# Side-chain replacements in a nanobody against a HigA2-like helix-turn-helix protein

The target was a HigA2-like helix-turn-helix domain-containing protein from a Thiotrichaceae bacterium: MTTHQTKSSGNVFADLGIEDSANFKIRAELMMAIDQWVHSSRLKQKDAAEILGIKQSRVSDLVNGKIDKFTVDFLINLLALTEQKVELKIKAA

The starting binder was a 115-residue nanobody: EVQLVESGGGLVQTGDSLRLSCAASGSDVSDKQMAWFRQAPGKQRELVARVLSSGGTEYADFAKVRFTISRDTAKQTVYLQMSSLRPEDTAVYYCAVITDEQIYWGQGTQVTVSS

The predicted pose of the binder on its target:
């Protein structure tokens, strides 16, 4: 997978033309929210790792958009450690 | 793999104190972040307090004054001392251990605070 990293609104995930799998899209959105939290808090990756309770290399994987290394369950739980809440909206097809 | 067992919940009255315990087994958790979360009926699970891997502690705003988290590394146990309990503290309280691959959860212990 090739990614284009930007510092705005998660363009790296949107710009890829990625499959419409709901699981993949949900992971991308959750990772984007954590990435935005790191940026808005002006945290170094080391400091973000401390708060999230994971290794700095895992934070690096997250901010670099390595979606295949994360599950929806893990990402939802990491978001809880940033004091953010997840709301799910399901639309009829 | 880590297993967590919470205990110490129960029915108490407004103003009471209660101490929750969470015992870890299966691997050494002394260097891991451990946390207490709670879930009230109809609400999302929310962070209450945590002990960071560095040893520092952090609390949600509602818990800062009334709750204290602590760790006994010899017993692989984390505690939540709750004081001045209120009906809005009624929830299932869950212990968690944060690792690089997943978060391990206990089964929860019910705390019910009557007026």
């Amino acid at each position: 997978m090739t990614t284009h990293q930007t510092k705005s609104s998660g363009n790296v995930f949107a710009d890829l033309g990625i499959e419409d799998s709901a699981n993949f899209k949900i992971r991308a959105e959750l990772m984007m929210a954590i990435d935005q939290w790191v940026h808005s808090s002006r945290l170094k990756q080391k400091d973000a790792a401390e708060i999230l309770g994971i290794k700095q290399s895992r934070v690096s994987d997250l901010v670099n958009g390595k979606i295949d290394k994360f599950t929806v369950d893990f990402l939802i739980n990491l978001l809880a450690l940033t004091e953010q809440k997840v709301e799910l909206k399901i639309k009829a097809a | 793999e880590v297993q967590l067992v919470e205990s110490g919940g129960g029915l108490v009255q407004t103003g009471d104190s209660l101490r929750l315990s969470c015992a870890a087994s299966g691997s050494d958790v002394s260097d891991k972040q451990m946390a207490w979360f709670r879930q009230a009926p109809g609400k999302q699970r929310e962070l209450v307090a945590r002990v960071l891997s560095s040893g520092g502690t952090e609390y949600a705003d509602f818990a800062k004054v009334r709750f204290t988290i602590s760790r006994d590394t010899a017993k692989q146990t984390v505690y939540l001392q709750m004081s001045s309990l209120r009906p809005e503290d009624t929830a299932v309280y869950y212990c968690a251990v944060i690792t690089d691959e997943q978060i391990y959860w206990g089964q929860g212990t019910q705390v019910t605070v009557s007026s």

All structures and changes in binding were computed predictions, and none was confirmed by measurement. Numbering is sequential along each chain and follows no antibody scheme.

The site included the target's helical E50 and I51, the G53 to K55 loop, R58, and a helical face bearing F74, N77, A80 and L81. The binder's Q33 and CDR2 gathered around target E50 and I51, while CDR3 spanned the loop and the helical face. Framework residues F37, W105 and Q44 met target A80, N77 and V86, respectively.

Each mutant was compared with the reference, meaning the best design up to that point.

## L52H

Once L52H was made, the predicted interaction with the target was severely undermined. L52, in CDR2, had rested against target E50, but the histidine mutant could not be placed reliably. A polar ring may be a poor substitute for a hydrocarbon here.

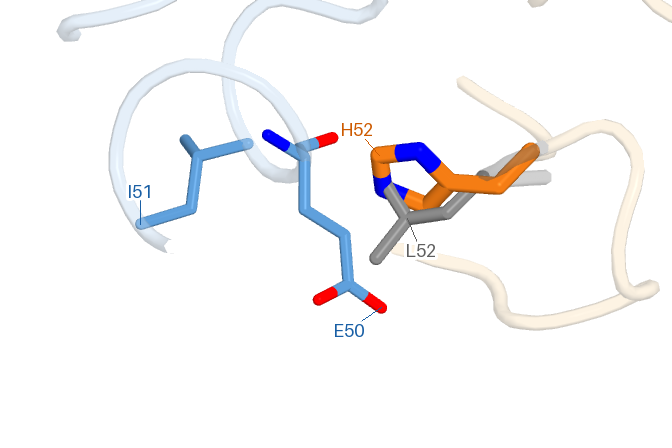
L52H beside target E50 and I51, with the old side chain in gray, the new one in orange and target residues in blue. These views use one predicted model apiece and draw its polar contacts as dashes; only those that persist from model to model count as bonds in the text.

## L52F

The binder bearing L52F outperformed the reference in the predictions. Where leucine had touched target E50, phenylalanine lay against I51, plausibly a better hydrophobic pairing. The gain came even though binder E58 now sat near the similarly charged target E83. This mutant became the reference.

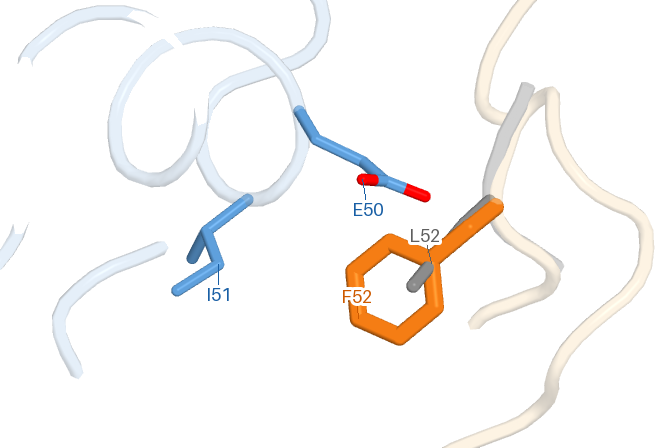
L52F with target E50 and I51.

## Q102I

Predicted binding after Q102I was greatly reduced. Q102, in CDR3, had only grazed target F74, yet the mutant had no dependable binding mode. So marginal a contact did not explain the loss.

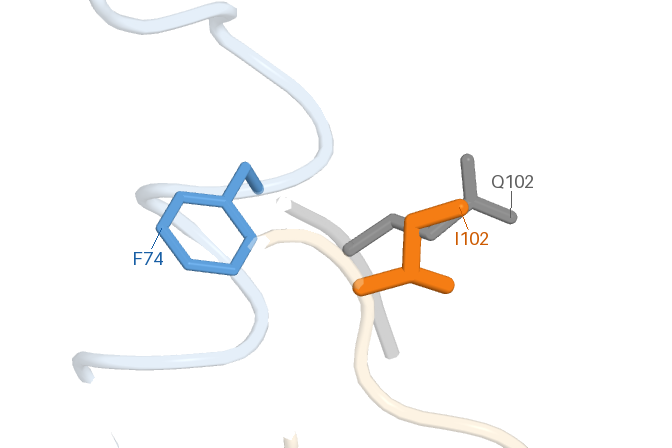
Q102I near target F74.

## F52I

With F52I on the binder, computed affinity fell far below that of the reference. Phenylalanine had packed against target I51, whereas isoleucine gave no credible complex. Since its isomer leucine had been tolerated, shape probably mattered: isoleucine branches at the beta carbon, right beside the backbone.

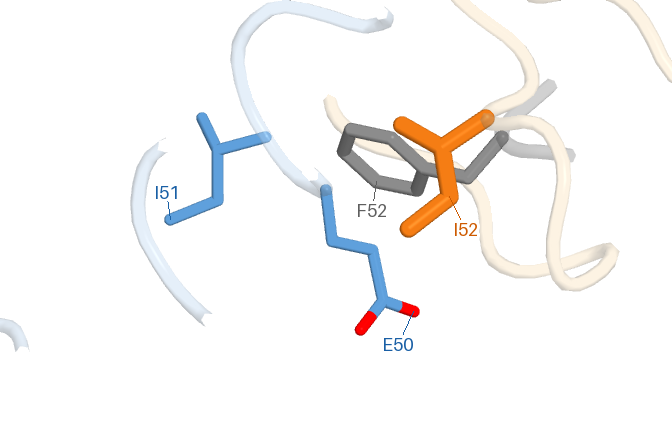
F52I alongside target E50 and I51.

## D100Y

Following D100Y, the modelled complex was much less stable. D100, in CDR3, had formed a salt bridge with target K55, hydrogen-bonded to its backbone and packed against K55 and R58. Its own backbone also bonded to R58. The tyrosine mutant could not be positioned with confidence, perhaps because the bulky ring fitted poorly against this loop.

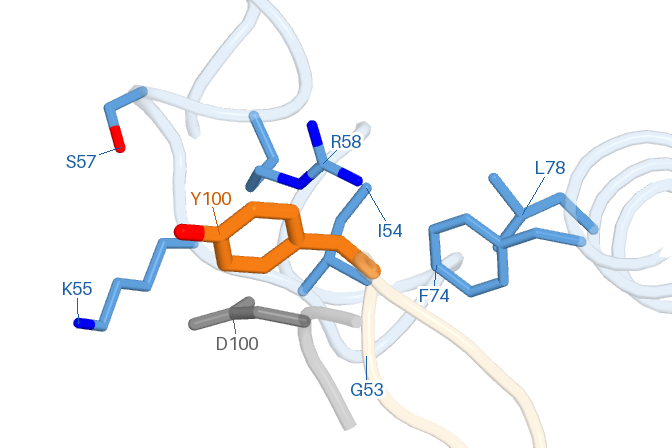
D100Y laid onto the earlier design's pose, among target residues including I54, K55, R58 and F74.

## I98V

Once I98V was made, the predicted interaction was preserved at about the reference level. Valine at this CDR3 position touched target G53 and L81 just as isoleucine had, suggesting that the extra carbon added little. The reference kept I98.

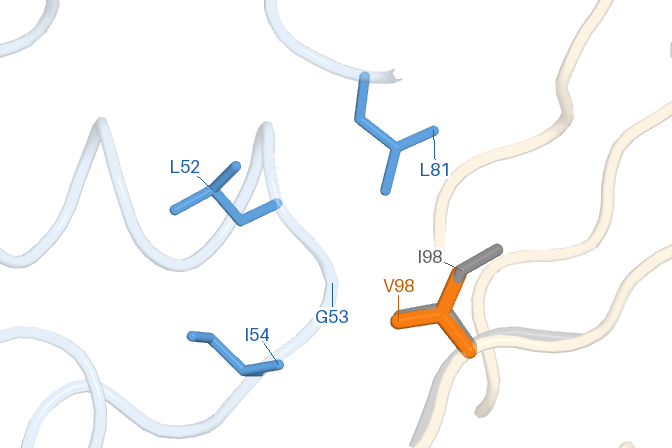
I98V with target L52, G53, I54 and L81.

## R50M

The binder bearing R50M was predicted to underperform the reference by a wide margin. R50, in CDR2, had hydrogen-bonded to the backbone of target I51 and L81, linking separate parts of the site. Methionine's side chain cannot donate such bonds, which may be why no convincing complex emerged.

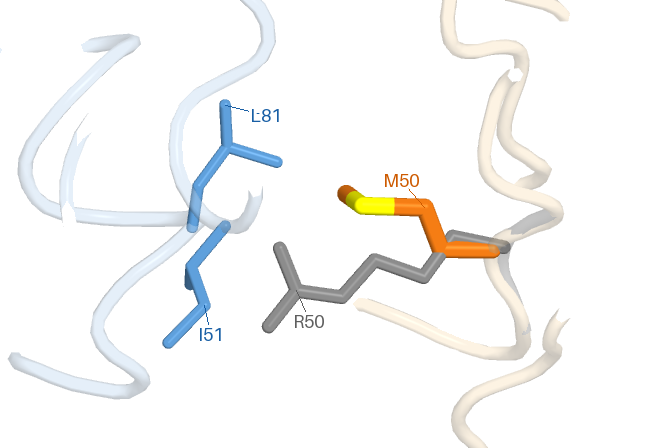
R50M overlaid on the earlier design's pose, with target I51 and L81.

## I103H

Computed binding after I103H was reduced. I103, in CDR3, had packed against target F74 and N77. Histidine kept those contacts and reached L81, and binder Q33 gained a hydrogen bond to the backbone of target E50.

However, binder F52 lost its packing with target I51, and binder D100 lost its salt bridge to target K55. Those losses, or the cost of a polar ring among hydrophobic neighbours, may have outweighed the gains.

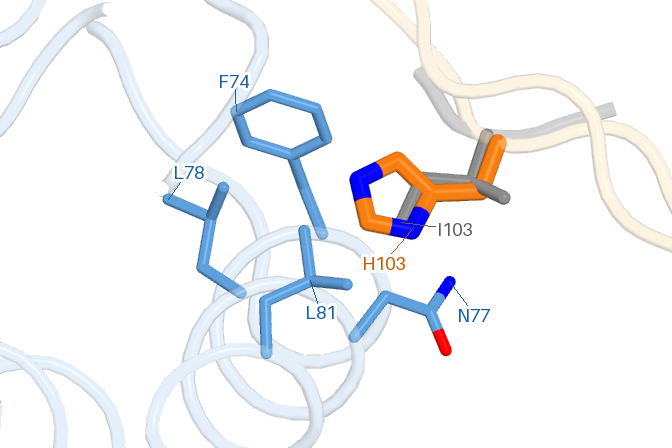
I103H with target F74, N77, L78 and L81.

## E58F

With E58F on the binder, predicted affinity decreased sharply. E58, in CDR2, had sat close to target E83, so removing its charge might have relieved a repulsion. Instead, the mutant had no reliable placement, a result the contacts did not account for.

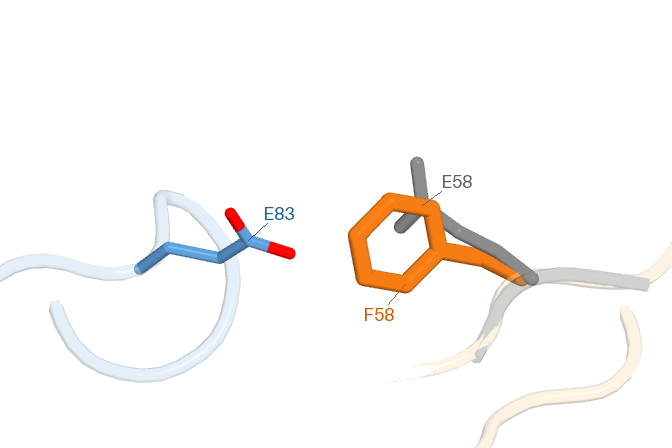
E58F superimposed on the earlier design's pose, near target E83.

## S54K

Following S54K, the complex was predicted to be less stable. S54, in CDR2, had hydrogen-bonded to target E50, and lysine made a salt bridge there instead. Desolvating and ordering a long, charged side chain may have cost more than the ion pair returned.

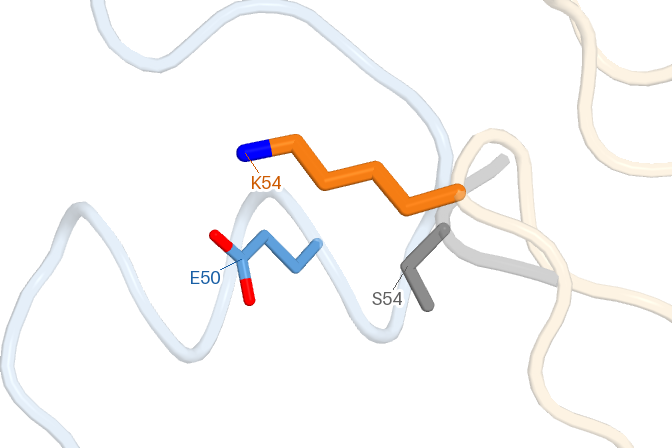
S54K beside target E50.

## F52V

Once F52V was made, the modelled interaction was badly weakened. The ring that had met target I51 was gone, and no trustworthy arrangement was found. Valine is beta-branched like isoleucine, so the series suggested a need for a hydrophobic side chain that branches farther out, as leucine and phenylalanine do.

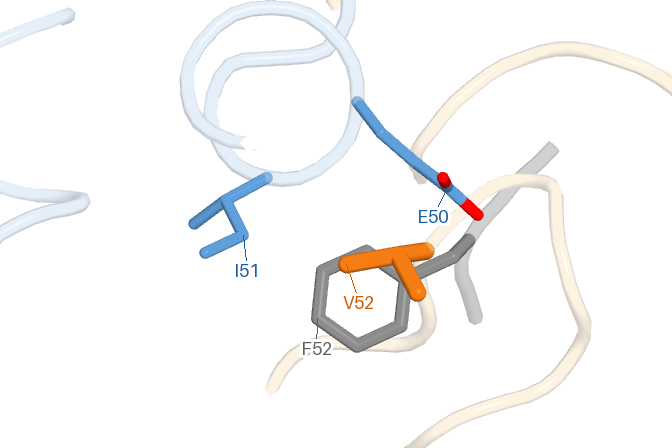
F52V next to target E50 and I51.

## S54M

The binder bearing S54M fell far short of the reference in predicted binding. Methionine could not reproduce serine's hydrogen bond to target E50, and the binding mode became uncertain. Taken with S54K, this suggested that a long side chain was costly here, especially without a polar tip.

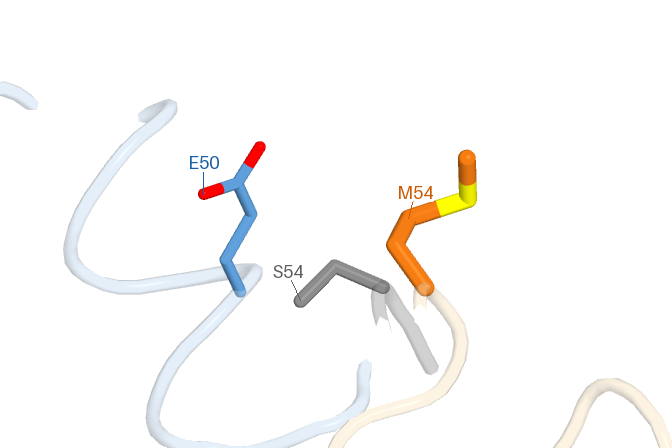
S54M with target E50.

## E101P

Predicted binding after E101P was reduced. Both residues at this CDR3 position only brushed target R58 and F74, but neighbouring D100 lost its hydrogen bond, packing and salt bridge with target K55. Proline restricts the backbone and may have reshaped the loop.

Binder D100 gained a salt bridge to target R58, and binder Q33 and F52 gained contacts with target E50, but these apparently did not compensate.

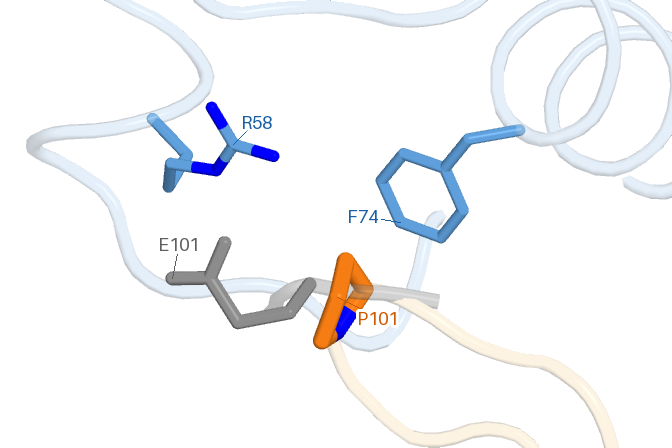
E101P near target R58 and F74.

## I103M

With I103M on the binder, predicted affinity rose far above that of the reference. Methionine kept the contact with target N77 and traded F74 for L81. Elsewhere, binder Q33 gained a hydrogen bond to the backbone of target E50, and binder F52 added packing against E50.

Histidine had also reached target L81, but methionine did so without sacrificing the I51 packing or the K55 salt bridge. Its flexible, nonpolar chain probably adapted better to the helix surface. This mutant, carrying L52F+I103M, became the reference.

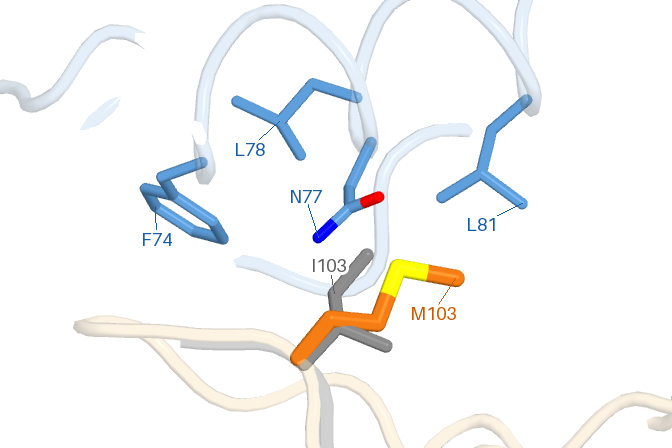
I103M among target F74, N77, L78 and L81.

## E101Y

Following E101Y, the modelled complex was about equally stable. In the updated reference, E101 formed a salt bridge with target R58, and tyrosine packed against that arginine instead. Aromatic rings often pair well with arginine, so the exchange may have been roughly even. E101 was retained.

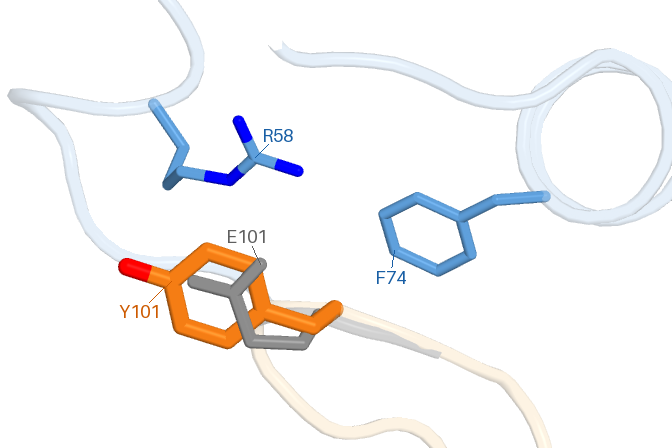
E101Y beside target R58 and F74.

## Q102I on the L52F+I103M background

Once Q102I was made in this reference, the predicted interaction was essentially preserved. Glutamine and isoleucine each made only glancing contact with target F74, and Q102 stayed. The same replacement had been very damaging before I103M, so the improved interface may have been more forgiving.

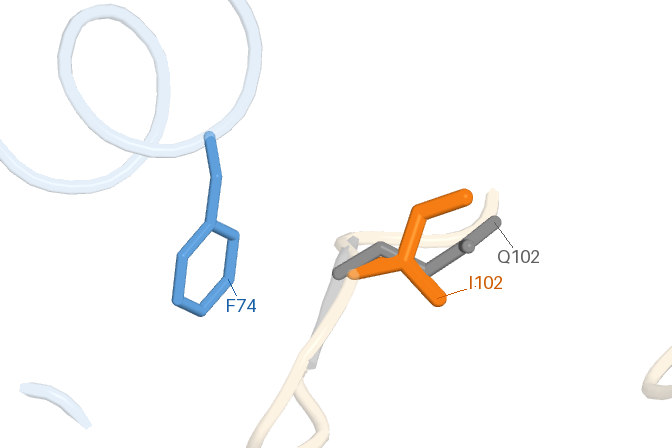
Q102I with target F74.

## D100Q

The binder bearing D100Q performed like the reference in the predictions. Glutamine gave up the salt bridge to target K55 and packed against I54 and K55 instead of K55 and R58. It kept the hydrogen bond to the K55 backbone and its own backbone bond to R58.

Hydrogen bonding and fit therefore seemed more important than charge, although D100Y had been tested before I103M and was not strictly comparable. D100 was retained.

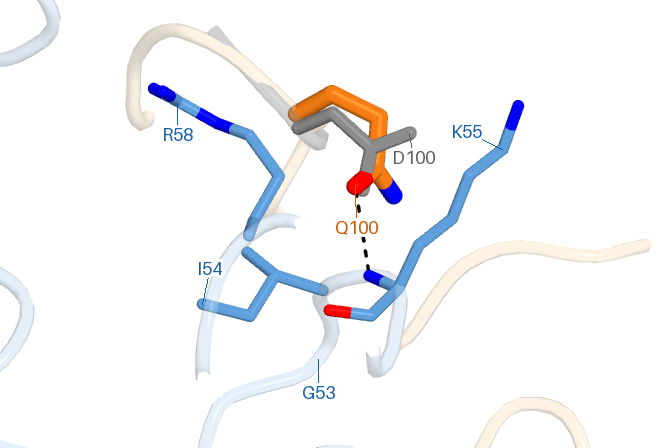
D100Q with target G53, I54, K55 and R58.

## The resulting design and what this target wants

The best design was L52F+I103M, predicted to bind far better than the start, with moderate confidence in its modelled interface.

Its sequence was: EVQLVESGGGLVQTGDSLRLSCAASGSDVSDKQMAWFRQAPGKQRELVARVFSSGGTEYADFAKVRFTISRDTAKQTVYLQMSSLRPEDTAVYYCAVITDEQMYWGQGTQVTVSS

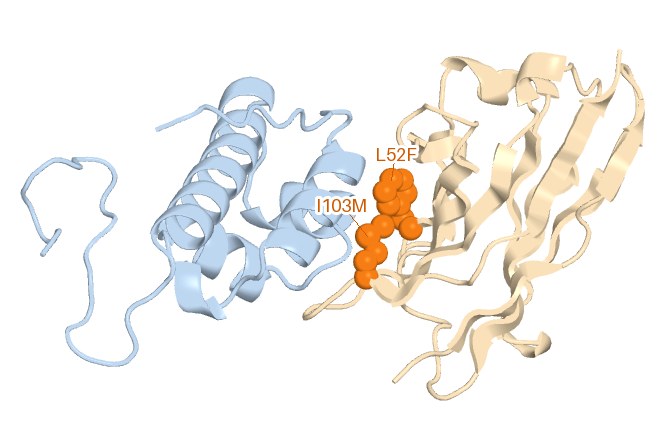
The whole final complex, with the target in pale blue, the binder in pale orange and the side chains changed by L52F+I103M as orange spheres.

The predictions favored well-fitted hydrophobic side chains: phenylalanine at binder position 52 against target E50 and I51, and methionine at 103 against target N77 and L81. They also favored keeping the binder's polar anchors, with R50 bonding to the backbone of target I51 and L81 and a small S54 bonding to target E50. Binder position 100 suited aspartate or, alongside M103, glutamine, each reaching the backbone of target K55.

The binder had some latitude for valine at 98 and, with M103 present, for tyrosine at 101 or isoleucine at 102. Its Q33, F37, Q44 and W105 also contacted the target, but their importance was untested.

The predictions argued against histidine or beta-branched residues at binder position 52, methionine at 50, long side chains at 54, tyrosine at 100, proline at 101 and histidine at 103. Charge alone was a poor guide, since predicted binding fell both when S54K added a salt bridge and when E58F removed an apparent repulsion.